# Side-chain recognition between a nanobody and molybdopterin converting factor subunit 1

The target was archaeal molybdopterin converting factor subunit 1, a small sulfur carrier in molybdenum cofactor synthesis. Its site comprised a strand, the loop after it and one face of a neighbouring helix.

Target sequence: MVTVKFFASFREKIGKSEIKLSTGGETTVENVIEALEKKIPGLKKLIAEGNAVVALNEEVAAEDAVVKEGDEIAIFPPVSGGCRHD

Starting nanobody: QVQLQESGGGLVQAGGSLRLSCAASGSISDAKSLTWYRQAPGKQREWVATMFRGNVKDYASSVEGRFTLSRDNAKNTVYLQMNSLKPEDTAVYYCNLEIDGRDYWGQGTQVTVSS

Predicted starting complex, target first:
């Protein structure tokens, strides 16, 4: 299973702390997010508008990052100390 | 227009296995999703499992660990391997294909699990 965790405002707006998905091999962060969009309409818009950080196994990940069984994806807002916040 | 045909249903004892097939008349490689639903007599249609792009799969909690999706793009077919079947799995199973903004449905295949 691949675990997708939602934190802070994303958890609150989505109403879930995590969703588990399966892969039959390697996939990408983009493919996982597309599947999540089908389950949670508006998720991609929420990610874009919230400037979400998407991490794969505790490292910030690009859309083409490879996702395997057992991996963890975390979606959370930018933390305190971002460029536009005091 | 894409036509879908389910097959592989039948009568099986509890604890047994069946493999359902959903064969499409056209390519499934660009499909956004292929979903299995089931409907028991007198009940509402229930989501079972979905195959997304990139081989991403999602299962209802009632079937997770027992049912497994797979696909063969060369045959335009998605499979549902059903293991450890229970009487509660008795239903007509339908596949739905979402492609190019359209939904296509099969006619269904009967699965009956006897105790």
């Amino acid at each position: 299973m691949v675990t997708v965790k939602f934190f802070a405002s994303f958890r609150e707006k989505i109403g879930k702390s995590e969703i588990k998905l399966s892969t039959g091999g390697e996939t990408t962060v983009e493919n996982v997010i597309e599947a999540l969009e089908k389950k949670i309409p508006g998720l991609k818009k929420l990610i874009a508008e919230g400037n979400a950080v998407v991490a794969l196994n505790e490292e910030v990940a690009a859309e083409d990052a490879v996702v395997k069984e057992g991996d963890e994806i975390a979606i959370f807002p930018p933390v305190s100390g971002g460029c536009r916040h005091d | 227009q894409v036509q879908l045909q389910e097959s592989g249903g039948g009568l099986v004892q509890a604890g047994g296995s069946l493999r359902l097939s959903c064969a499409a008349s056209g390519s499934i490689s660009d499909a956004k999703s292929l979903t299995w639903y089931r409907q028991a007599p007198g009940k509402q249609r229930e989501w079972v499992a979905t195959m997304f792009r990139g081989n991403v799969k999602d299962y209802a909690s009632s079937v997770e660990g027992r049912f497994t999706l797979s696909r063969d793009n060369a045959k335009n077919t998605v499979y549902l391997q059903m293991n450890s079947l229970k009487p509660e799995d008795t239903a007509v199973y339908y596949c739905n294909l979402e492609i190019d903004g359209r939904d296509y449905w099969g006619q269904g295949t009967q699965v009956t699990v006897s105790s």

All structures and outcomes here were computed, and none was measured. Residues are numbered sequentially along each chain, without an antibody numbering scheme.

At the start, the binder's CDR2 made most of the contacts. Its V56 nestled among target L21, T27, N31, V32 and A35, and its F52 lay against target A35 and K38. The backbones of binder G54 and K57 hydrogen-bonded to target T27 and S22, respectively. Binder D58 formed a salt bridge with target K39, as did E98 of CDR3 with target K38. Each round made swaps in the parent sequence, the best binder up to that point.

## Round 1: S33->G

S33->G scored far below the starting design. This CDR1 serine had only grazed target K38, yet with glycine the model found no reliable binding pose. So marginal a contact did not explain the loss, though glycine may have loosened the loop.

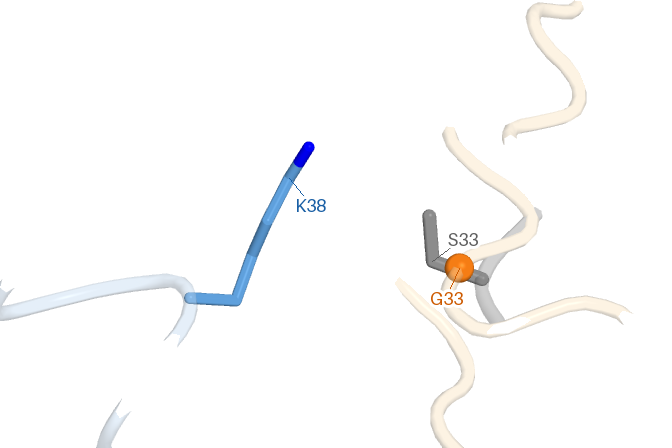
S33->G beside target K38, with the old side chain in gray, the new in orange and target residues in blue. The close-ups each come from a single predicted structure, whose polar contacts are dashed; some don't hold up in repeat predictions, and the text doesn't count them.

## Round 2: F52->M/K57->Q/Y59->L

F52->M/K57->Q/Y59->L was predicted to impair binding severely, and no dependable complex emerged. Flexible methionine may have covered target A35 and K38 less well than the flat ring had. However, two binder residues beside target S22 changed too, so the cause was unresolved.

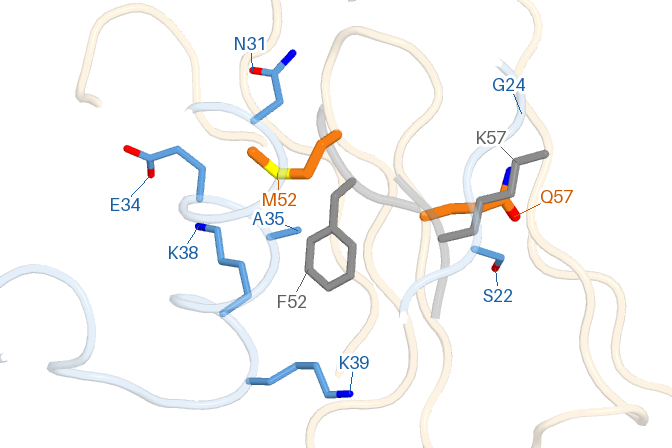
F52->M and K57->Q with target S22, A35, K38 and K39.

## Round 3: F52->L/R53->V/Y59->F

By the score, F52->L/R53->V/Y59->F was far inferior, and its placement on the target was uncertain. Binder R53 and Y59 had merely brushed target N31 and S22. The ring at 52 had made the most substantial contacts, making its removal a plausible but unproven cause.

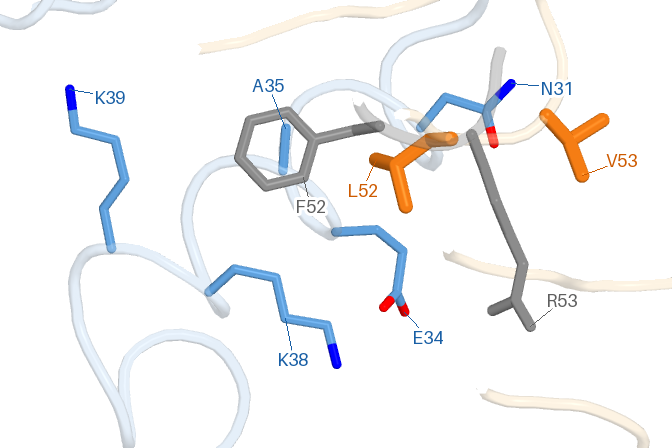
F52->L and R53->V near target N31, A35 and K38.

## Round 4: D30->G/K32->A/N55->D

D30->G/K32->A/N55->D scored above the start and became the parent sequence. Binder N55 had skimmed target residues S22 to G25, whereas D55 made a backbone-to-backbone hydrogen bond with G24. Neither CDR1 position touched the target consistently before or after, and no single swap could be credited.

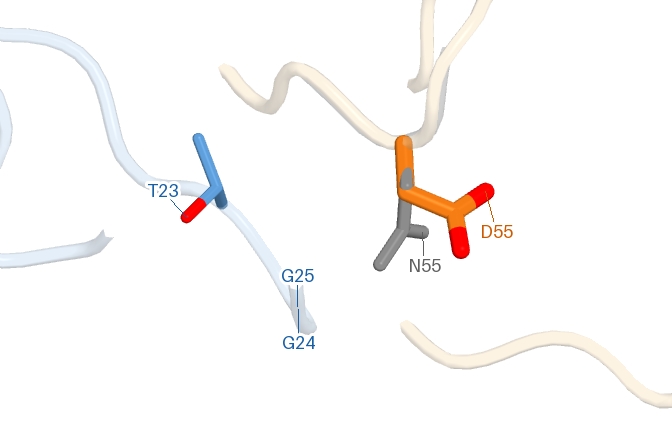
N55->D beside target T23, G24 and G25.

## Round 5: K57->R/D58->E/Y59->I

K57->R/D58->E/Y59->I was predicted to be deleterious and was dropped. Binder R57 kept the bond to target S22, and E58 kept the packing on L21 and the salt bridge to K39. Position 59 lost its faint contact, while binder D55 gained a backbone hydrogen bond to target T23. These small changes did not account for the decline.

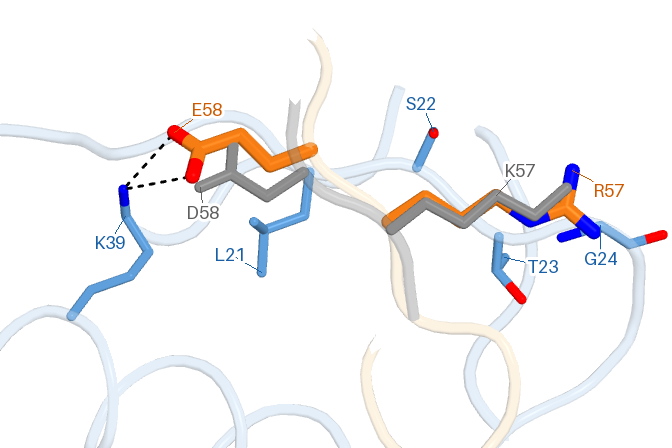
K57->R and D58->E with target L21, S22 and K39.

## Round 6: D55->N

The reversion D55->N was predicted to be neutral, so the parent sequence kept aspartate. Asparagine preserved the backbone bond to target G24, which therefore needed no negative charge. This suggested that the gain in round 4 owed more to the CDR1 pair, perhaps through loop shape.

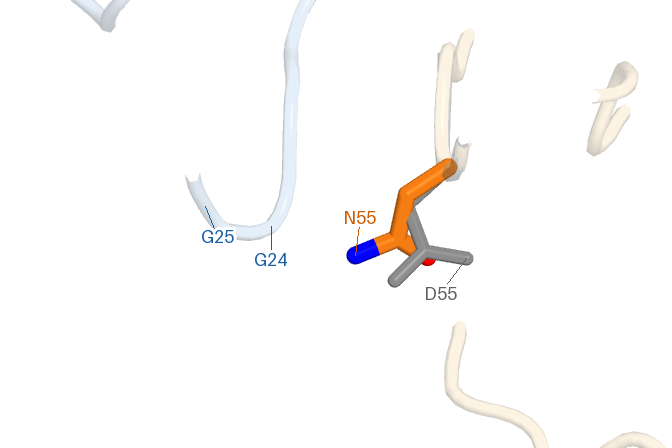
D55->N next to target G24 and G25.

## Round 7: F52->Y/G54->Q/V56->F

F52->Y/G54->Q/V56->F scored far below the parent sequence and gave no trustworthy pose. All three swaps added bulk at close contacts: against the target helix, at target T27, and in the hollow that had held binder V56. Crowding was a reasonable inference, although its source was not isolated.

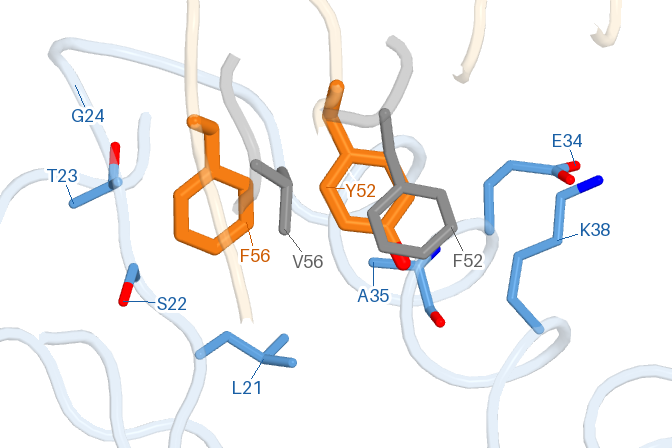
V56->F and F52->Y with target L21, S22, A35 and K38.

## Round 8: K57->H/I99->K/D100->N

K57->H/I99->K/D100->N was predicted to improve binding, and all three swaps were carried forward. Histidine retained the backbone bond and packing at target S22. Binder D55 gained a backbone hydrogen bond to target T23 and settled against G24. The two CDR3 positions stayed without a persistent contact, leaving each swap's share unknown.

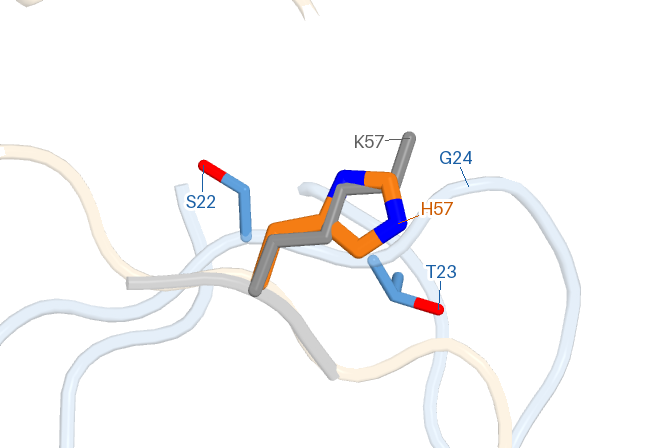
K57->H alongside target S22, T23 and G24.

## Round 9: D55->T

D55->T was far inferior by the score. Aspartate had engaged target T23 and G24, but with threonine the binder could not be placed reliably. Aspartate and asparagine both accommodate tight-turn geometries that β-branched threonine disfavors, which could explain why only those two were tolerated.

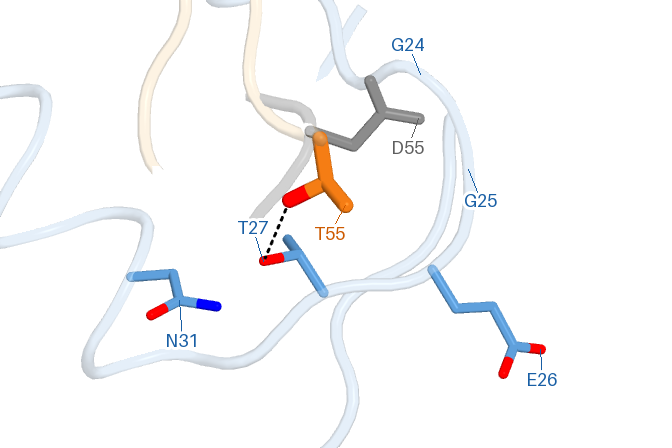
D55->T near target G24, G25, E26 and T27.

## Round 10: Y59->W

Y59->W scored far below the parent sequence. Tryptophan, like tyrosine, only glanced off target S22, so the contacts offered no explanation. Tyrosine may instead have supported the nanobody's own structure next to CDR2.

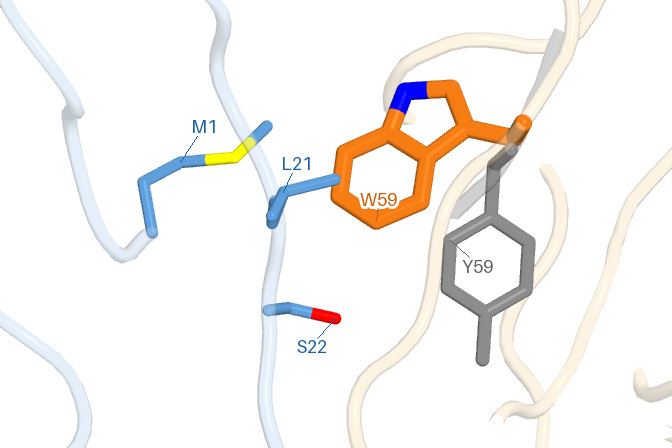
Y59->W with target M1, L21 and S22.

## Round 11: R53->T/H57->N/Y59->N

R53->T/H57->N/Y59->N was predicted to be strongly deleterious. Binder N57 exchanged packing on target S22 for an additional hydrogen bond, T53 remained at the fringe of target N31, and N59 fell out of contact. Binder D55 also lost its bond to target T23 and its packing on G24. The extra polar contact apparently could not compensate.

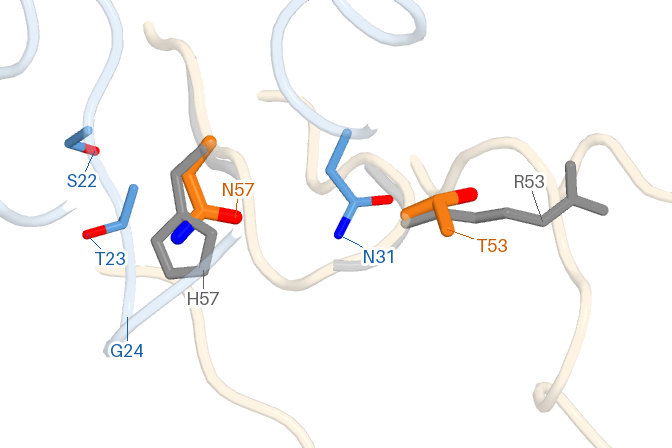
H57->N and R53->T with target S22, T23, G24 and N31.

## Round 12: D55->N/V56->I/Y59->F

The conservative-looking D55->N/V56->I/Y59->F scored far below the parent sequence. Binder N55 lost the bond to target T23 but added one to the G24 backbone. Isoleucine touched the same target residues as valine had, and F59 no longer reached target S22. An extra carbon in a snug hollow or the missing tyrosine hydroxyl might have been responsible.

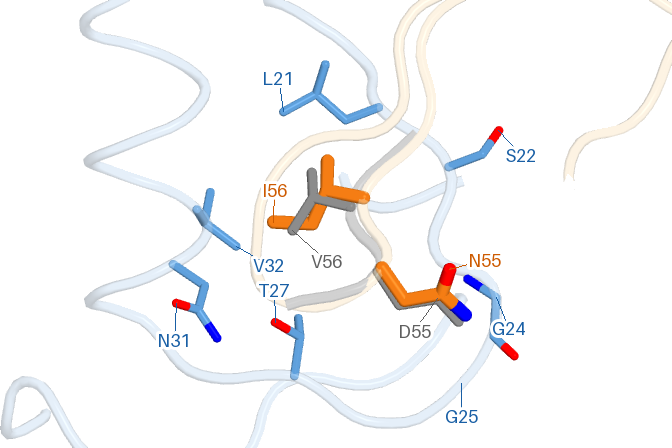
V56->I and D55->N among target L21, G24, T27, N31 and V32.

## Round 13: A32->L/D55->N/H57->L

A32->L/D55->N/H57->L scored about level with the parent sequence and was not adopted. Binder L32 rested on target K38, which alanine had scarcely reached, and L57 extended its packing from target S22 to T23. Binder N55 kept only the backbone bond to target G24, so gains and losses may have cancelled.

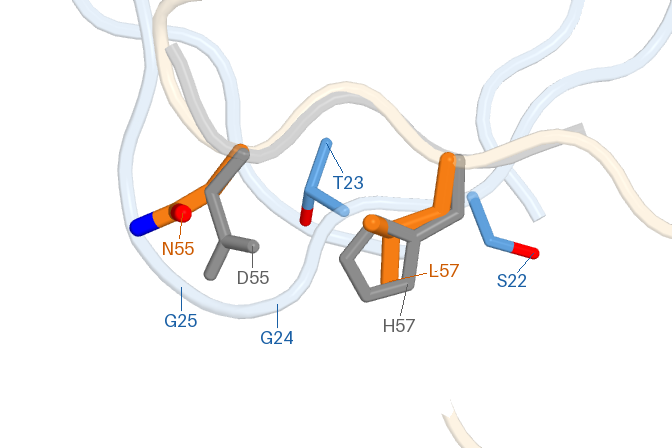
H57->L and D55->N along target S22, T23, G24 and G25.

## Round 14: F52->L/R53->L/V56->L

F52->L/R53->L/V56->L was predicted to impair binding greatly, leaving no credible pose. The swaps removed the ring over target A35 and K38, a charge near target N31 and the compact valine beside target L21. Leucine is hydrophobic, but it probably could not reproduce the shapes it replaced.

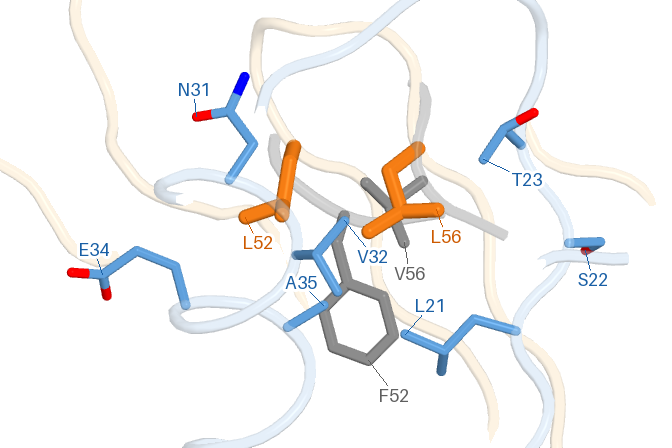
V56->L and F52->L with target L21, N31, V32 and A35.

## Round 15: H57->L

H57->L alone was superior by the score and entered the parent sequence. Leucine kept the backbone bond to target S22 and lay across both S22 and T23, although binder D55 lost its packing on target G24. Broader nonpolar contact with the strand was the likely benefit. By comparison, the other two swaps in round 13 appeared to have jointly offset it.

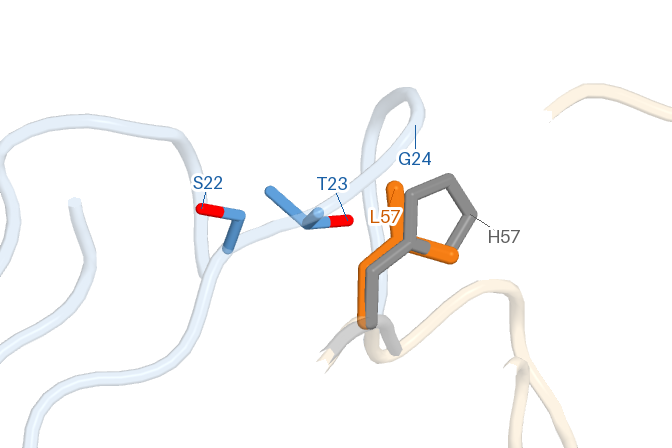
H57->L against target S22, T23 and G24.

## Round 16: G54->A/V56->L/Y59->V

G54->A/V56->L/Y59->V scored far below the parent sequence, with no convincing pose. Alanine may have strained the backbone that bonded to target T27, and leucine may have fitted the hollow poorly. Binder Y59, near target S22, was also replaced, so the effects could not be separated.

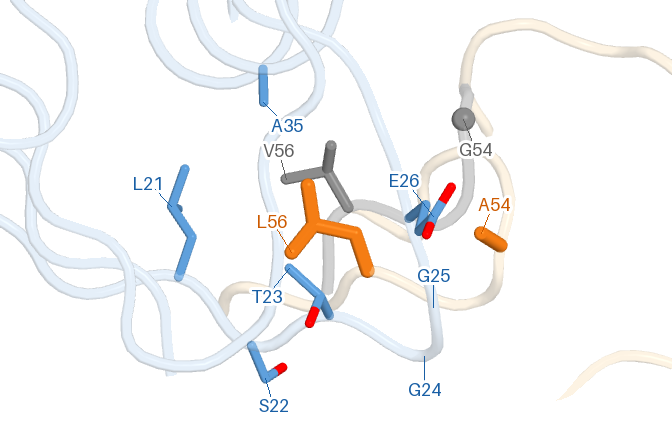
V56->L and G54->A with target L21, T23, G24 and A35.

## What the predictions favor at this site

The best design came from round 15 and carried D30->G/K32->A/N55->D/K57->L/I99->K/D100->N. It scored far above the start, with a confidently modelled interface that also included framework E64 against target M1.

Final nanobody: QVQLQESGGGLVQAGGSLRLSCAASGSISGAASLTWYRQAPGKQREWVATMFRGDVLDYASSVEGRFTLSRDNAKNTVYLQMNSLKPEDTAVYYCNLEKNGRDYWGQGTQVTVSS

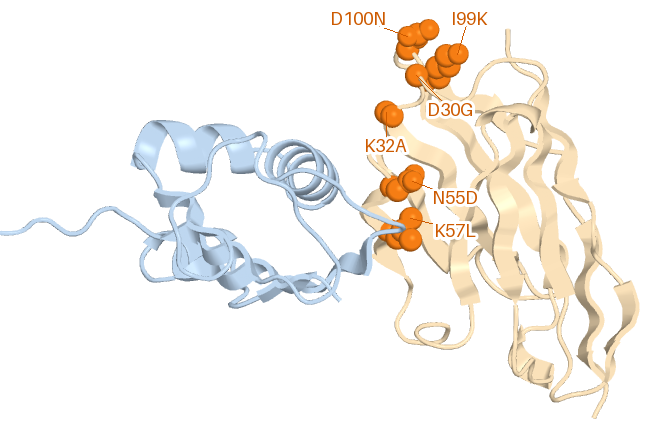
The final complex, with the target in pale blue, the binder in pale orange and side chains that differ from the start as orange spheres.

The predictions favored a CDR2 whose backbone followed the target's strand and loop. This meant glycine at 54 by target T27, aspartate at 55 by T23 and G24, and leucine at 57 over S22 and T23. Asparagine was a neutral substitute at 55 when tested alone. Binder V56 supplied a compact hydrophobic group between strand and helix, and F52 an aromatic face over A35 and K38. Acidic binder residues 58 and 98 paired with target K39 and K38.

The predictions argued most directly against glycine at binder position 33, threonine at 55 and tryptophan at 59. Every variant that altered F52, R53, G54, V56 or Y59 also scored lower, although the first four were only ever changed in combination. The modelled preference was to preserve those shapes, including S33 and Y59 despite their faint contacts, and to avoid extra bulk at 54 and 56.